Researcher: A lysine on one loop of the target, a TcpQ domain-containing protein from Pseudomonadota, offers a positive charge at the edge of a site built largely from helices and loops. The binder is an antibody Fv.

The target sequence is: MALTGCSAPAPKDYGGSWTPVNRFQSAPTEIPLSPAYTFYASPMDATLRTMLTRWAADNGLQLIYQIGSDFTLHQPVARVRTNDIQAAVSQLSAIYAPQGIVIVADSKQIVVQPAATPAPDAVGLP

The starting design is: VH: QVQLVQSGAEVKKPGASVKVSCKASGYTFTDYVMHWVRQAPGQGLEWMGRILVDPGLAKYAPRLQDRVTMTRDTSTSTVYMELSSLRSEDTAVYYCASDVNTSQYWGQGTTVTVSS VL: DVVMTQSPLSLPVTLGQPASISCKSSQSVVNSNGFSFVNWFQQRPGQSPRRLIYQDSDRSPGVPDRFSGSGSGTDFTLKISRVEAEDVGVYYCLQRLPGFGLFGQGTRLEIK

Here is the predicted structure of the unmutated complex.
């Protein structure tokens, strides 16, 4: 809510809204006690970096983007829709695992980093 | 160096609209978010909203959502804030601000006066 | 609605002495992710605002270490350990909530 704590006497302004639309409602509307935020991919985001910039900015988090590539948002990303940042980044990590990246979050940041590689001593590569 | 340079002062009548520009330089314009904050005379600060410069997605303060529009032009590295149906209480200095990594930069402010 | 209230509104301070500004929210804001931060801003006379503190306690680059932020829940504090002449101005808290923010009404700091 971007009103106001800035101006001591500033009550809510009701003066300009008389539009004749069907805005009358016969039942009360529930106002949540805590603000909710939905982590989701919009087609307008277009890329992973842009989407994560939006998620971080809206929540006051830093985005730590530690890879040299960006990626388009593709079909599996459209299914990510949750209020839980840990579920969101876990789902993204699973989706982008073939591209070798991991996406994690903590209390202050979202981090995009290369996936760890296995120890090389016993593993043959294709 | 990073600069945000805003358009000049405006005088408007009630019911009109105003469009304020904010031109950015010194950083990768499309990588970051631009905020708008206003300050009525003798009053504190009020957050108005933000725009993701790429791809131009805006989110507005609920009090202003029906009257404010934020857009940008990536070819000129400029963000715009338009406020419609102006009222006398919209008289304020309007600031743009950008968070660039852990640093924050502010425009010089644009005075908008709404009087009959 | 949640309201951020600052105290004091006017704060005269002797040079070299500490100063403390309080910011309180009218209601506890609970979010399952825990992303509710307070930022602090300074506005010197005739200048644009400048962020001093973000994410409750982290100083912005270039901000002297005499400025510190602390607090949690509904109560947050900005402290200046030793006031200097350049610190004259108005100080604002901002509560960052998911998707928006609320400024306090401001505290004017003056040298006595």
């Amino acid at each position: 809510m971007a009103l106001t704590g800035c101006s001591a006497p500033a009550p809510k302004d009701y003066g300009g809204s008389w539009t004749p639309v069907n805005r009358f409602q016969s039942a009360p509307t529930e106002i949540p006690l805590s603000p909710a935020y939905t982590f989701y991919a919009s087609p307008m985001d277009a890329t992973l970096r842009t989407m994560l910039t939006r998620w971080a900015a809206d929540n006051g988090l830093q985005l730590i983007y530690q890879i040299g590539s960006d990626f388009t948002l593709h079909q599996p990303v459209a299914r990510v829709r949750t209020n839980d940042i840990q579920a969101a980044v876990s789902q993204l990590s699973a989706i982008y695992a073939p591209q070798g990246i991991v996406i994690v979050a903590d209390s202050k940041q979202i981090v995009v980093q290369p996936a760890a590689t296995p120890a090389p001593d016993a593993v043959g590569l294709p | 160096q990073v600069q945000l340079v805003q358009s000049g002062a405006e005088v408007k009548k009630p019911g009109a609209s105003v469009k304020v520009s904010c031109k950015a330089s010194g950083y990768t314009f499309t990588d970051y978010v631009m905020h708008w904050v206003r300050q009525a005379p003798g009053q504190g600060l009020e957050w108005m909203g933000r725009i993701l410069v790429d791809p131009g997605l805006a989110k507005y303060a609920p009090r202003l959502q029906d009257r404010v529009t934020m857009t940008r032009d990536t070819s000129t590295s400029t963000v715009y804030m338009e406020l419609s149906s102006l009222r006398s209480e919209d008289t304020a200095v309007y600031y743009c601000a950008s968070d660039v990594n852990t640093s924050q930069y502010w425009g010089q402010g644009t005075t908008v006066t709404v009087s009959s | 609605d949640v309201v951020m209230t600052q105290s004091p509104l006017s704060l005269p301070v002797t040079l070299g002495q500490p100063a403390s500004i309080s910011c309180k929210s009218s209601q506890s804001v609970v979010n399952s992710n825990g992303f509710s931060f307070v930022n602090w801003f300074q506005q010197r006379p005739g200048q644009s605002p400048r962020r001093l503190i973000y994410q409750d306690s982290d100083r912005s680059p270039g901000v002297p270490d005499r400025f510190s932020g602390s607090g949690s829940g509904t109560d947050f504090t900005l402290k200046i350990s030793r006031v200097e002449a350049e610190d004259v101005g108005v100080y604002y808290c901002l509560q960052r909530l998911p998707g928006f923010g609320l400024f306090g009404q401001g505290t004017r700091l003056e040298i006595k």

How should I read your answers?

Modeller: Structures and outcomes are all computed, not measured, and reflect how a prediction model rates each interface. Numbering is sequential along each chain. Antibody residues carry VH or VL; all others, like that lysine, Lys108, are the target's.

Researcher: In VL CDR-L1, Phe35 lies against Asn59, Leu61, Ile85 and Ser107, while in CDR-L2, VL Asp58 salt-bridges Lys108. Would VL F35Q/D58K mature affinity?

Modeller: No, predicted affinity erodes sharply, and we keep the starting design. The pose is too uncertain to read contacts from. Plausibly, glutamine suits the partly hydrophobic patch poorly and the new lysine repels Lys108.

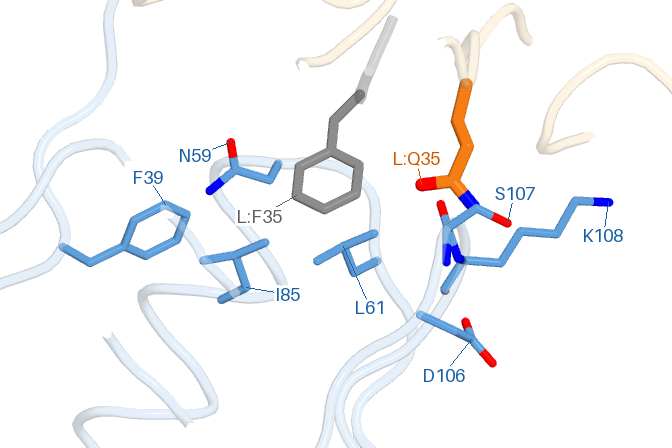
VL F35Q, overlaid on the earlier pose near Asn59, Leu61 and Ile85, with the old side chain gray, the new one orange and target residues blue. The close-ups each come from a single predicted structure, whose polar contacts are dashed; the text follows the consensus of the predictions, so the two can differ.

Researcher: In CDR-H2, VH Pro55 rests on Thr50 and VH Leu57 on Met44. Does VH P55V/L57E strengthen the hold?

Modeller: Yes, modelled binding strengthens, making this the best design so far. Both contacts persist as the pose shifts, VH Asp31 gains a salt bridge to Arg49, and VH Asp54 a hydrogen bond to Thr50. Removing proline's constraint may let the loop settle, though neither change is isolated.

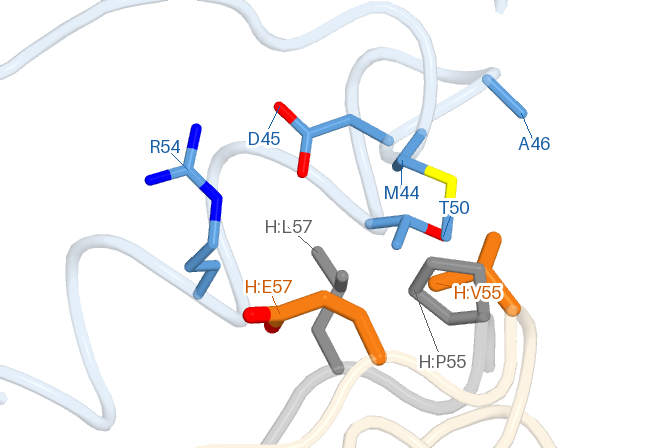
VH P55V/L57E beside Met44, Thr50 and Arg54.

Researcher: VH Leu52 leans on Arg54, and VL Val30 now has no stable partner. Would VH L52I with VL V30H be a gain or a loss?

Modeller: A predicted gain, and both changes carry forward. Isoleucine still meets Arg54, and histidine grazes Ser34 and Ala36 in an adjusted pose. Its longer reach may help, but such small contact differences explain little.

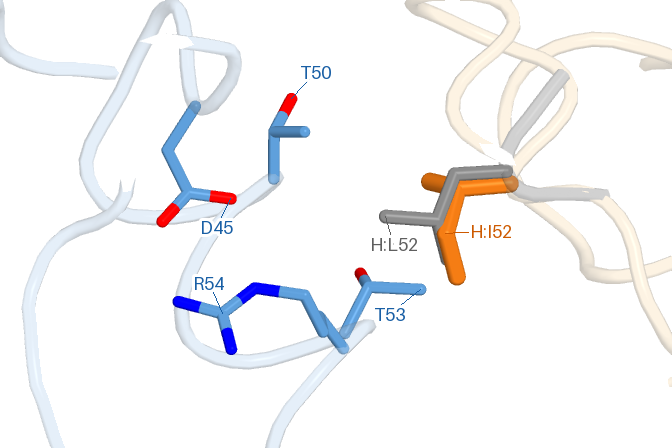
VH L52I near Thr50 and Arg54.

Researcher: VH Glu57 touches Met44, and VL Asp58 pairs with Lys108. Would VH E57L with VL D58N leave binding unaffected?

Modeller: No, computed binding drops, so both are set aside. The pose moves, leucine leaves Met44 and only brushes Arg54, and asparagine hardly reaches Lys108. Neutralizing the salt bridge is a likely cost.

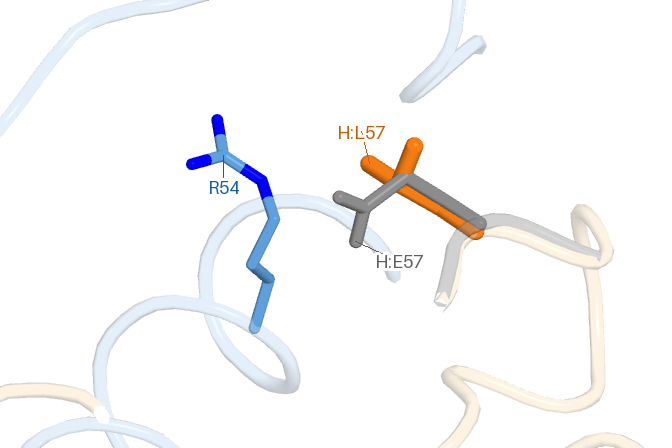
VH E57L near Arg54, with the old binder overlaid on the new pose.

Researcher: What about VH I52L with VL D58G, at the contacts with Arg54 and Lys108? Would that mature affinity?

Modeller: No, predicted affinity erodes, and the best design so far stands. Leucine keeps Arg54, but glycine holds nothing. In the shifted pose, VL Pro98 loses Tyr37, and VH Glu57 leaves Met44 and nears the like-charged Asp45. The missing bridge may allow that drift.

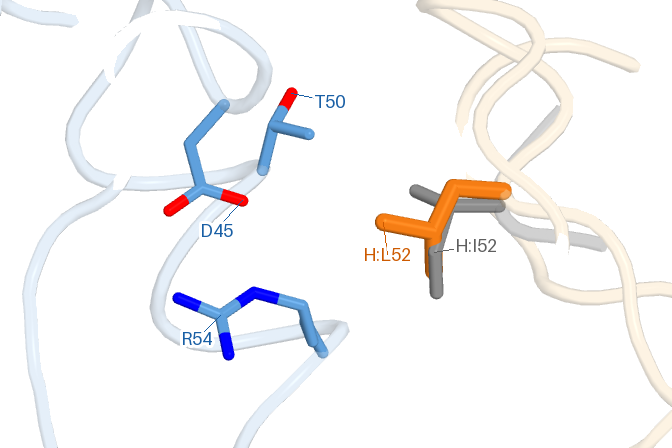
VH I52L near Asp45, Thr50 and Arg54, with the old binder overlaid on the new pose.

Researcher: VL Phe35 now also reaches Phe39. VL Ser36 touches Lys108 and shares a backbone hydrogen bond with Ser107. Does VL F35L/S36E strengthen binding?

Modeller: No, it is expected to weaken, and neither change stays. Leucine retains only Asn59 and Leu61, while glutamate finds no lasting partner, despite its opposite charge to Lys108. Leucine is probably too small to span the patch.

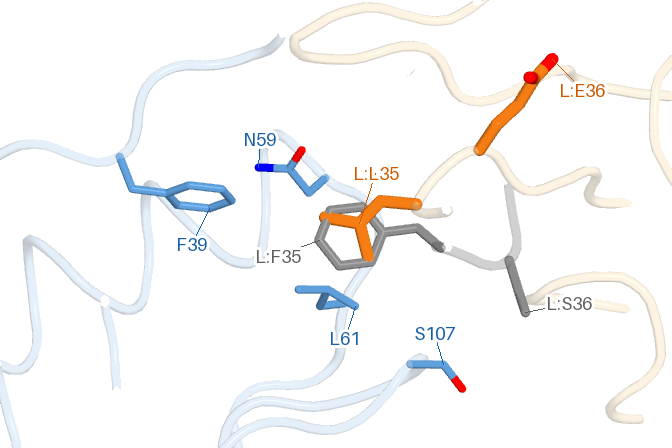
VL F35L/S36E near Phe39, Asn59, Leu61 and Ser107, with the old binder overlaid on the new pose.

Researcher: VH Arg50 salt-bridges the target's Asp58, and VL Phe35 covers that patch. Is VH R50N with VL F35L a gain or a loss?

Modeller: A large predicted loss, so we discard it. Asparagine makes no stable contact, and leucine again covers less. VH Val33 leaves Ala57 and VH Glu57 nears Asp45, although VL Asn31 gains a hydrogen bond to Asn59. Weakening both chains' footholds probably compounds the damage.

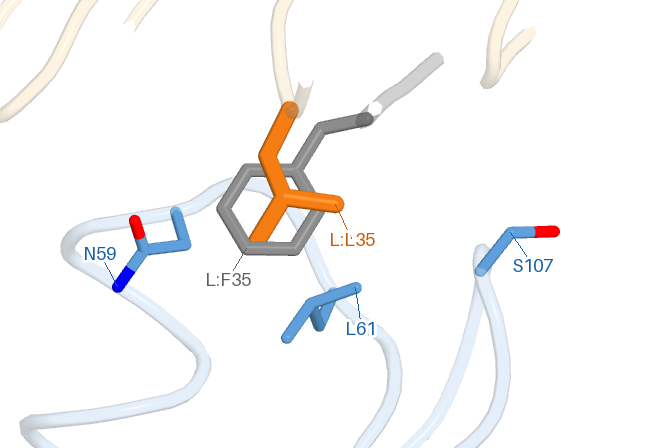
VL F35L near Asn59, Leu61 and Ser107, with the old binder overlaid on the new pose.

Researcher: VL Ser36 meets Ser107 and Lys108, while VL Phe37 now only skims Asn59. Would VL S36M/F37L leave binding unaffected?

Modeller: No, modelled binding rises, and this becomes the best design so far. Methionine preserves the backbone bond and lies against both Ser107 and Lys108. Leucine still skims Asn59, and VL Pro98 picks up Ala36. Methionine's added packing may be responsible, though leucine could contribute.

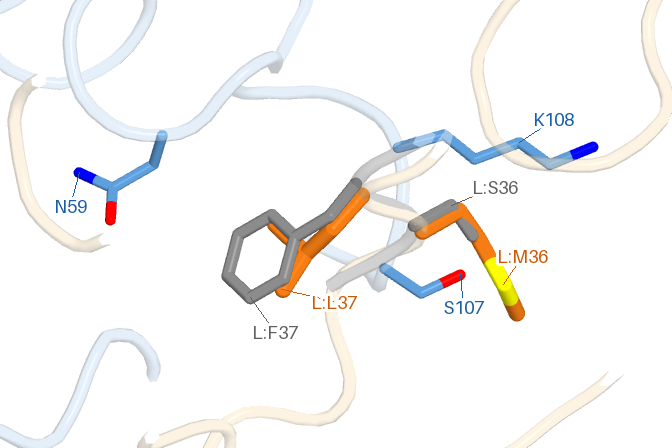
VL S36M/F37L beside Asn59, Ser107 and Lys108.

Researcher: VL Asn33 hydrogen-bonds to the backbone of Asn83 and Ile85, and VL Arg96, in CDR-L3, to that of Ala57. Would VL N33S/R96S mature affinity?

Modeller: No, computed affinity falls steeply, and both are dropped. VL Ser33 just brushes Phe39 and Asn83, and VL Ser96 brushes Gly60. VL Phe35 also loses Phe39 and Asn59. The serines seem too short to make the original bonds.

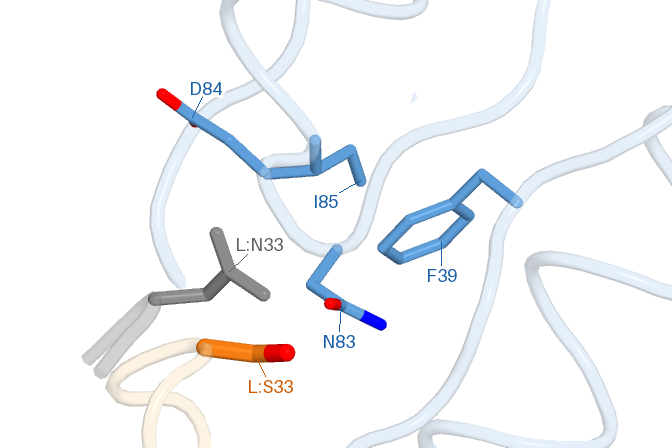
VL N33S near Phe39, Asn83 and Ile85.

Researcher: VL His30 now rests on Pro35 and Ala36, and VL Asn33 has those backbone bonds. Does VL H30N/N33V strengthen the hold?

Modeller: No, predicted binding weakens, so we keep neither. The antibody adopts a different pose, with VL Asn30 disengaged and valine against Leu61 and Ile85. Valine's side chain cannot hydrogen-bond, and its packing apparently fails to compensate.

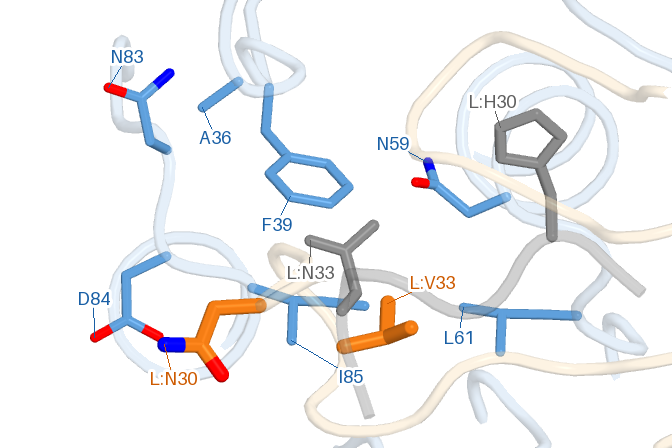
VL H30N/N33V near Ala36, Leu61, Asn83 and Ile85.

Researcher: Would VL H30V/D58N, at the contacts with Pro35, Ala36 and Lys108, be a gain or a loss?

Modeller: A modelled loss, leaving the best design so far in place. Valine has no consistent contact, asparagine only grazes Lys108, and VL Pro98 loses Ala36. Lost reach and lost charge could both matter.

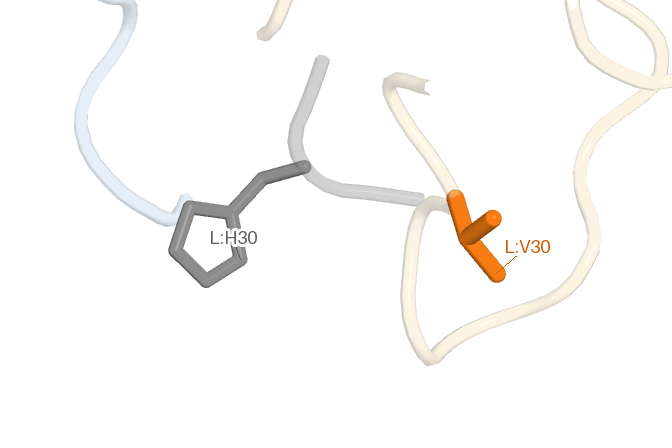
VL H30V, with the old binder overlaid on the new pose and no target residue near enough to draw.

Researcher: VH Arg50 pairs with the target's Asp58, and VL Pro98 sits on Ala36 and Tyr37. Would VH R50H with VL P98K leave binding unaffected?

Modeller: No, expected binding drops heavily, and neither is retained. Both new residues make only glancing contacts. VH Lys59 takes over the bridge to Asp58, but VH Glu57 nears Asp45 and VL His30 loses Ala36. The substitute bridge apparently cannot preserve the fit.

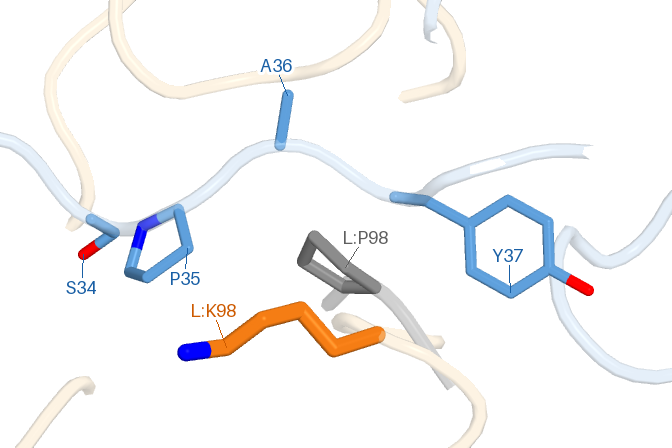
VL P98K beside Ser34, Pro35, Ala36 and Tyr37.

Researcher: In CDR-H1, VH Asp31 bridges to Arg49, while VL Leu37 scarcely meets Asn59. Would VH D31E with VL L37P mature affinity?

Modeller: No, predicted affinity erodes, so both are discarded. Glutamate keeps the bridge, and proline touches Gly60. VL Ser32 takes over the backbone bonds from VL Asn33, and VL His30 loses Ala36. That suggests proline disturbs CDR-L1, though glutamate may share the cost.

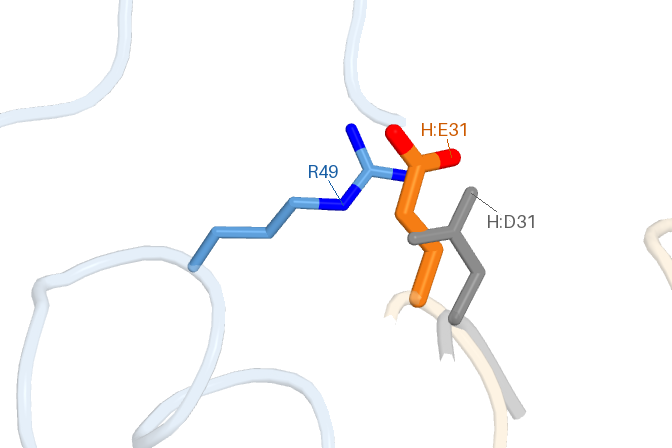
VH D31E beside Arg49.

Researcher: VL Gln55 hydrogen-bonds to the backbone of Gly60 and Lys108, and VL Asp58 pairs with that lysine's charge. Does VL Q55N/D58L strengthen binding?

Modeller: No, computed binding is far weaker, and we keep neither. Asparagine seems too short for those bonds, only brushing both residues. Leucine lies against Lys108 but cannot balance its charge.

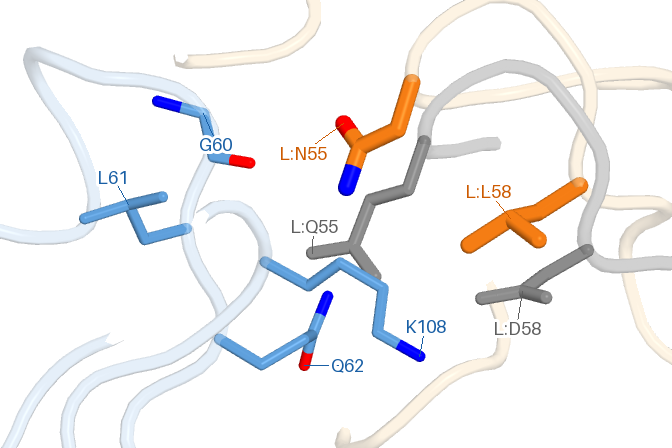
VL Q55N/D58L near Gly60 and Lys108.

Researcher: Which design is best overall?

Modeller: The one carrying VH L52I/P55V/L57E and VL V30H/S36M/F37L. It is predicted to bind far better than the start, with a confidently modelled interface.

Its sequence is: VH: QVQLVQSGAEVKKPGASVKVSCKASGYTFTDYVMHWVRQAPGQGLEWMGRIIVDVGEAKYAPRLQDRVTMTRDTSTSTVYMELSSLRSEDTAVYYCASDVNTSQYWGQGTTVTVSS VL: DVVMTQSPLSLPVTLGQPASISCKSSQSVHNSNGFMLVNWFQQRPGQSPRRLIYQDSDRSPGVPDRFSGSGSGTDFTLKISRVEAEDVGVYYCLQRLPGFGLFGQGTRLEIK

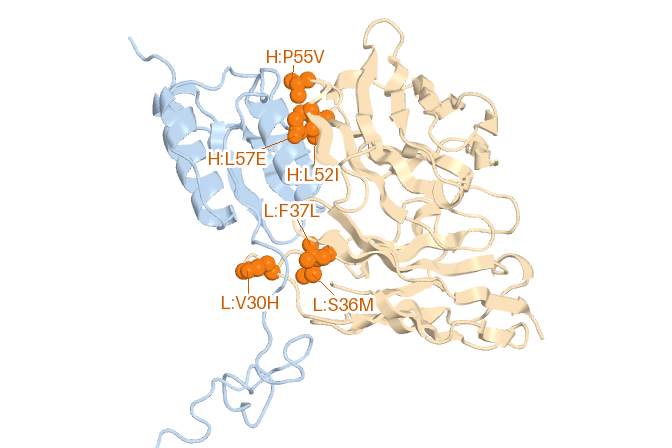
The final complex, with the target pale blue, the binder pale orange and side chains that differ from the start as orange spheres.

Researcher: What does this target want from a binder?

Modeller: Changes came in pairs, so individual roles are inferred. The predictions favor complementary charges: VH Arg50 for the target's Asp58, VL Asp58 for Lys108, and VH Asp31 for Arg49. They favor an aromatic ring at VL 35, spanning Phe39, Leu61 and Ile85, and polar side chains long enough to reach the target's backbone at VL Asn33, Gln55 and Arg96.

Around these, they favor close packing: VH Ile52, Val55 and Glu57 against the target's Arg54, Thr50 and Met44 respectively, VL His30 and Pro98 around Ala36, and VL Met36 along Ser107 and Lys108. They argue against removing the bridging charges, shrinking the aromatic ring, shortening the hydrogen-bonding side chains, or placing proline at VL 37.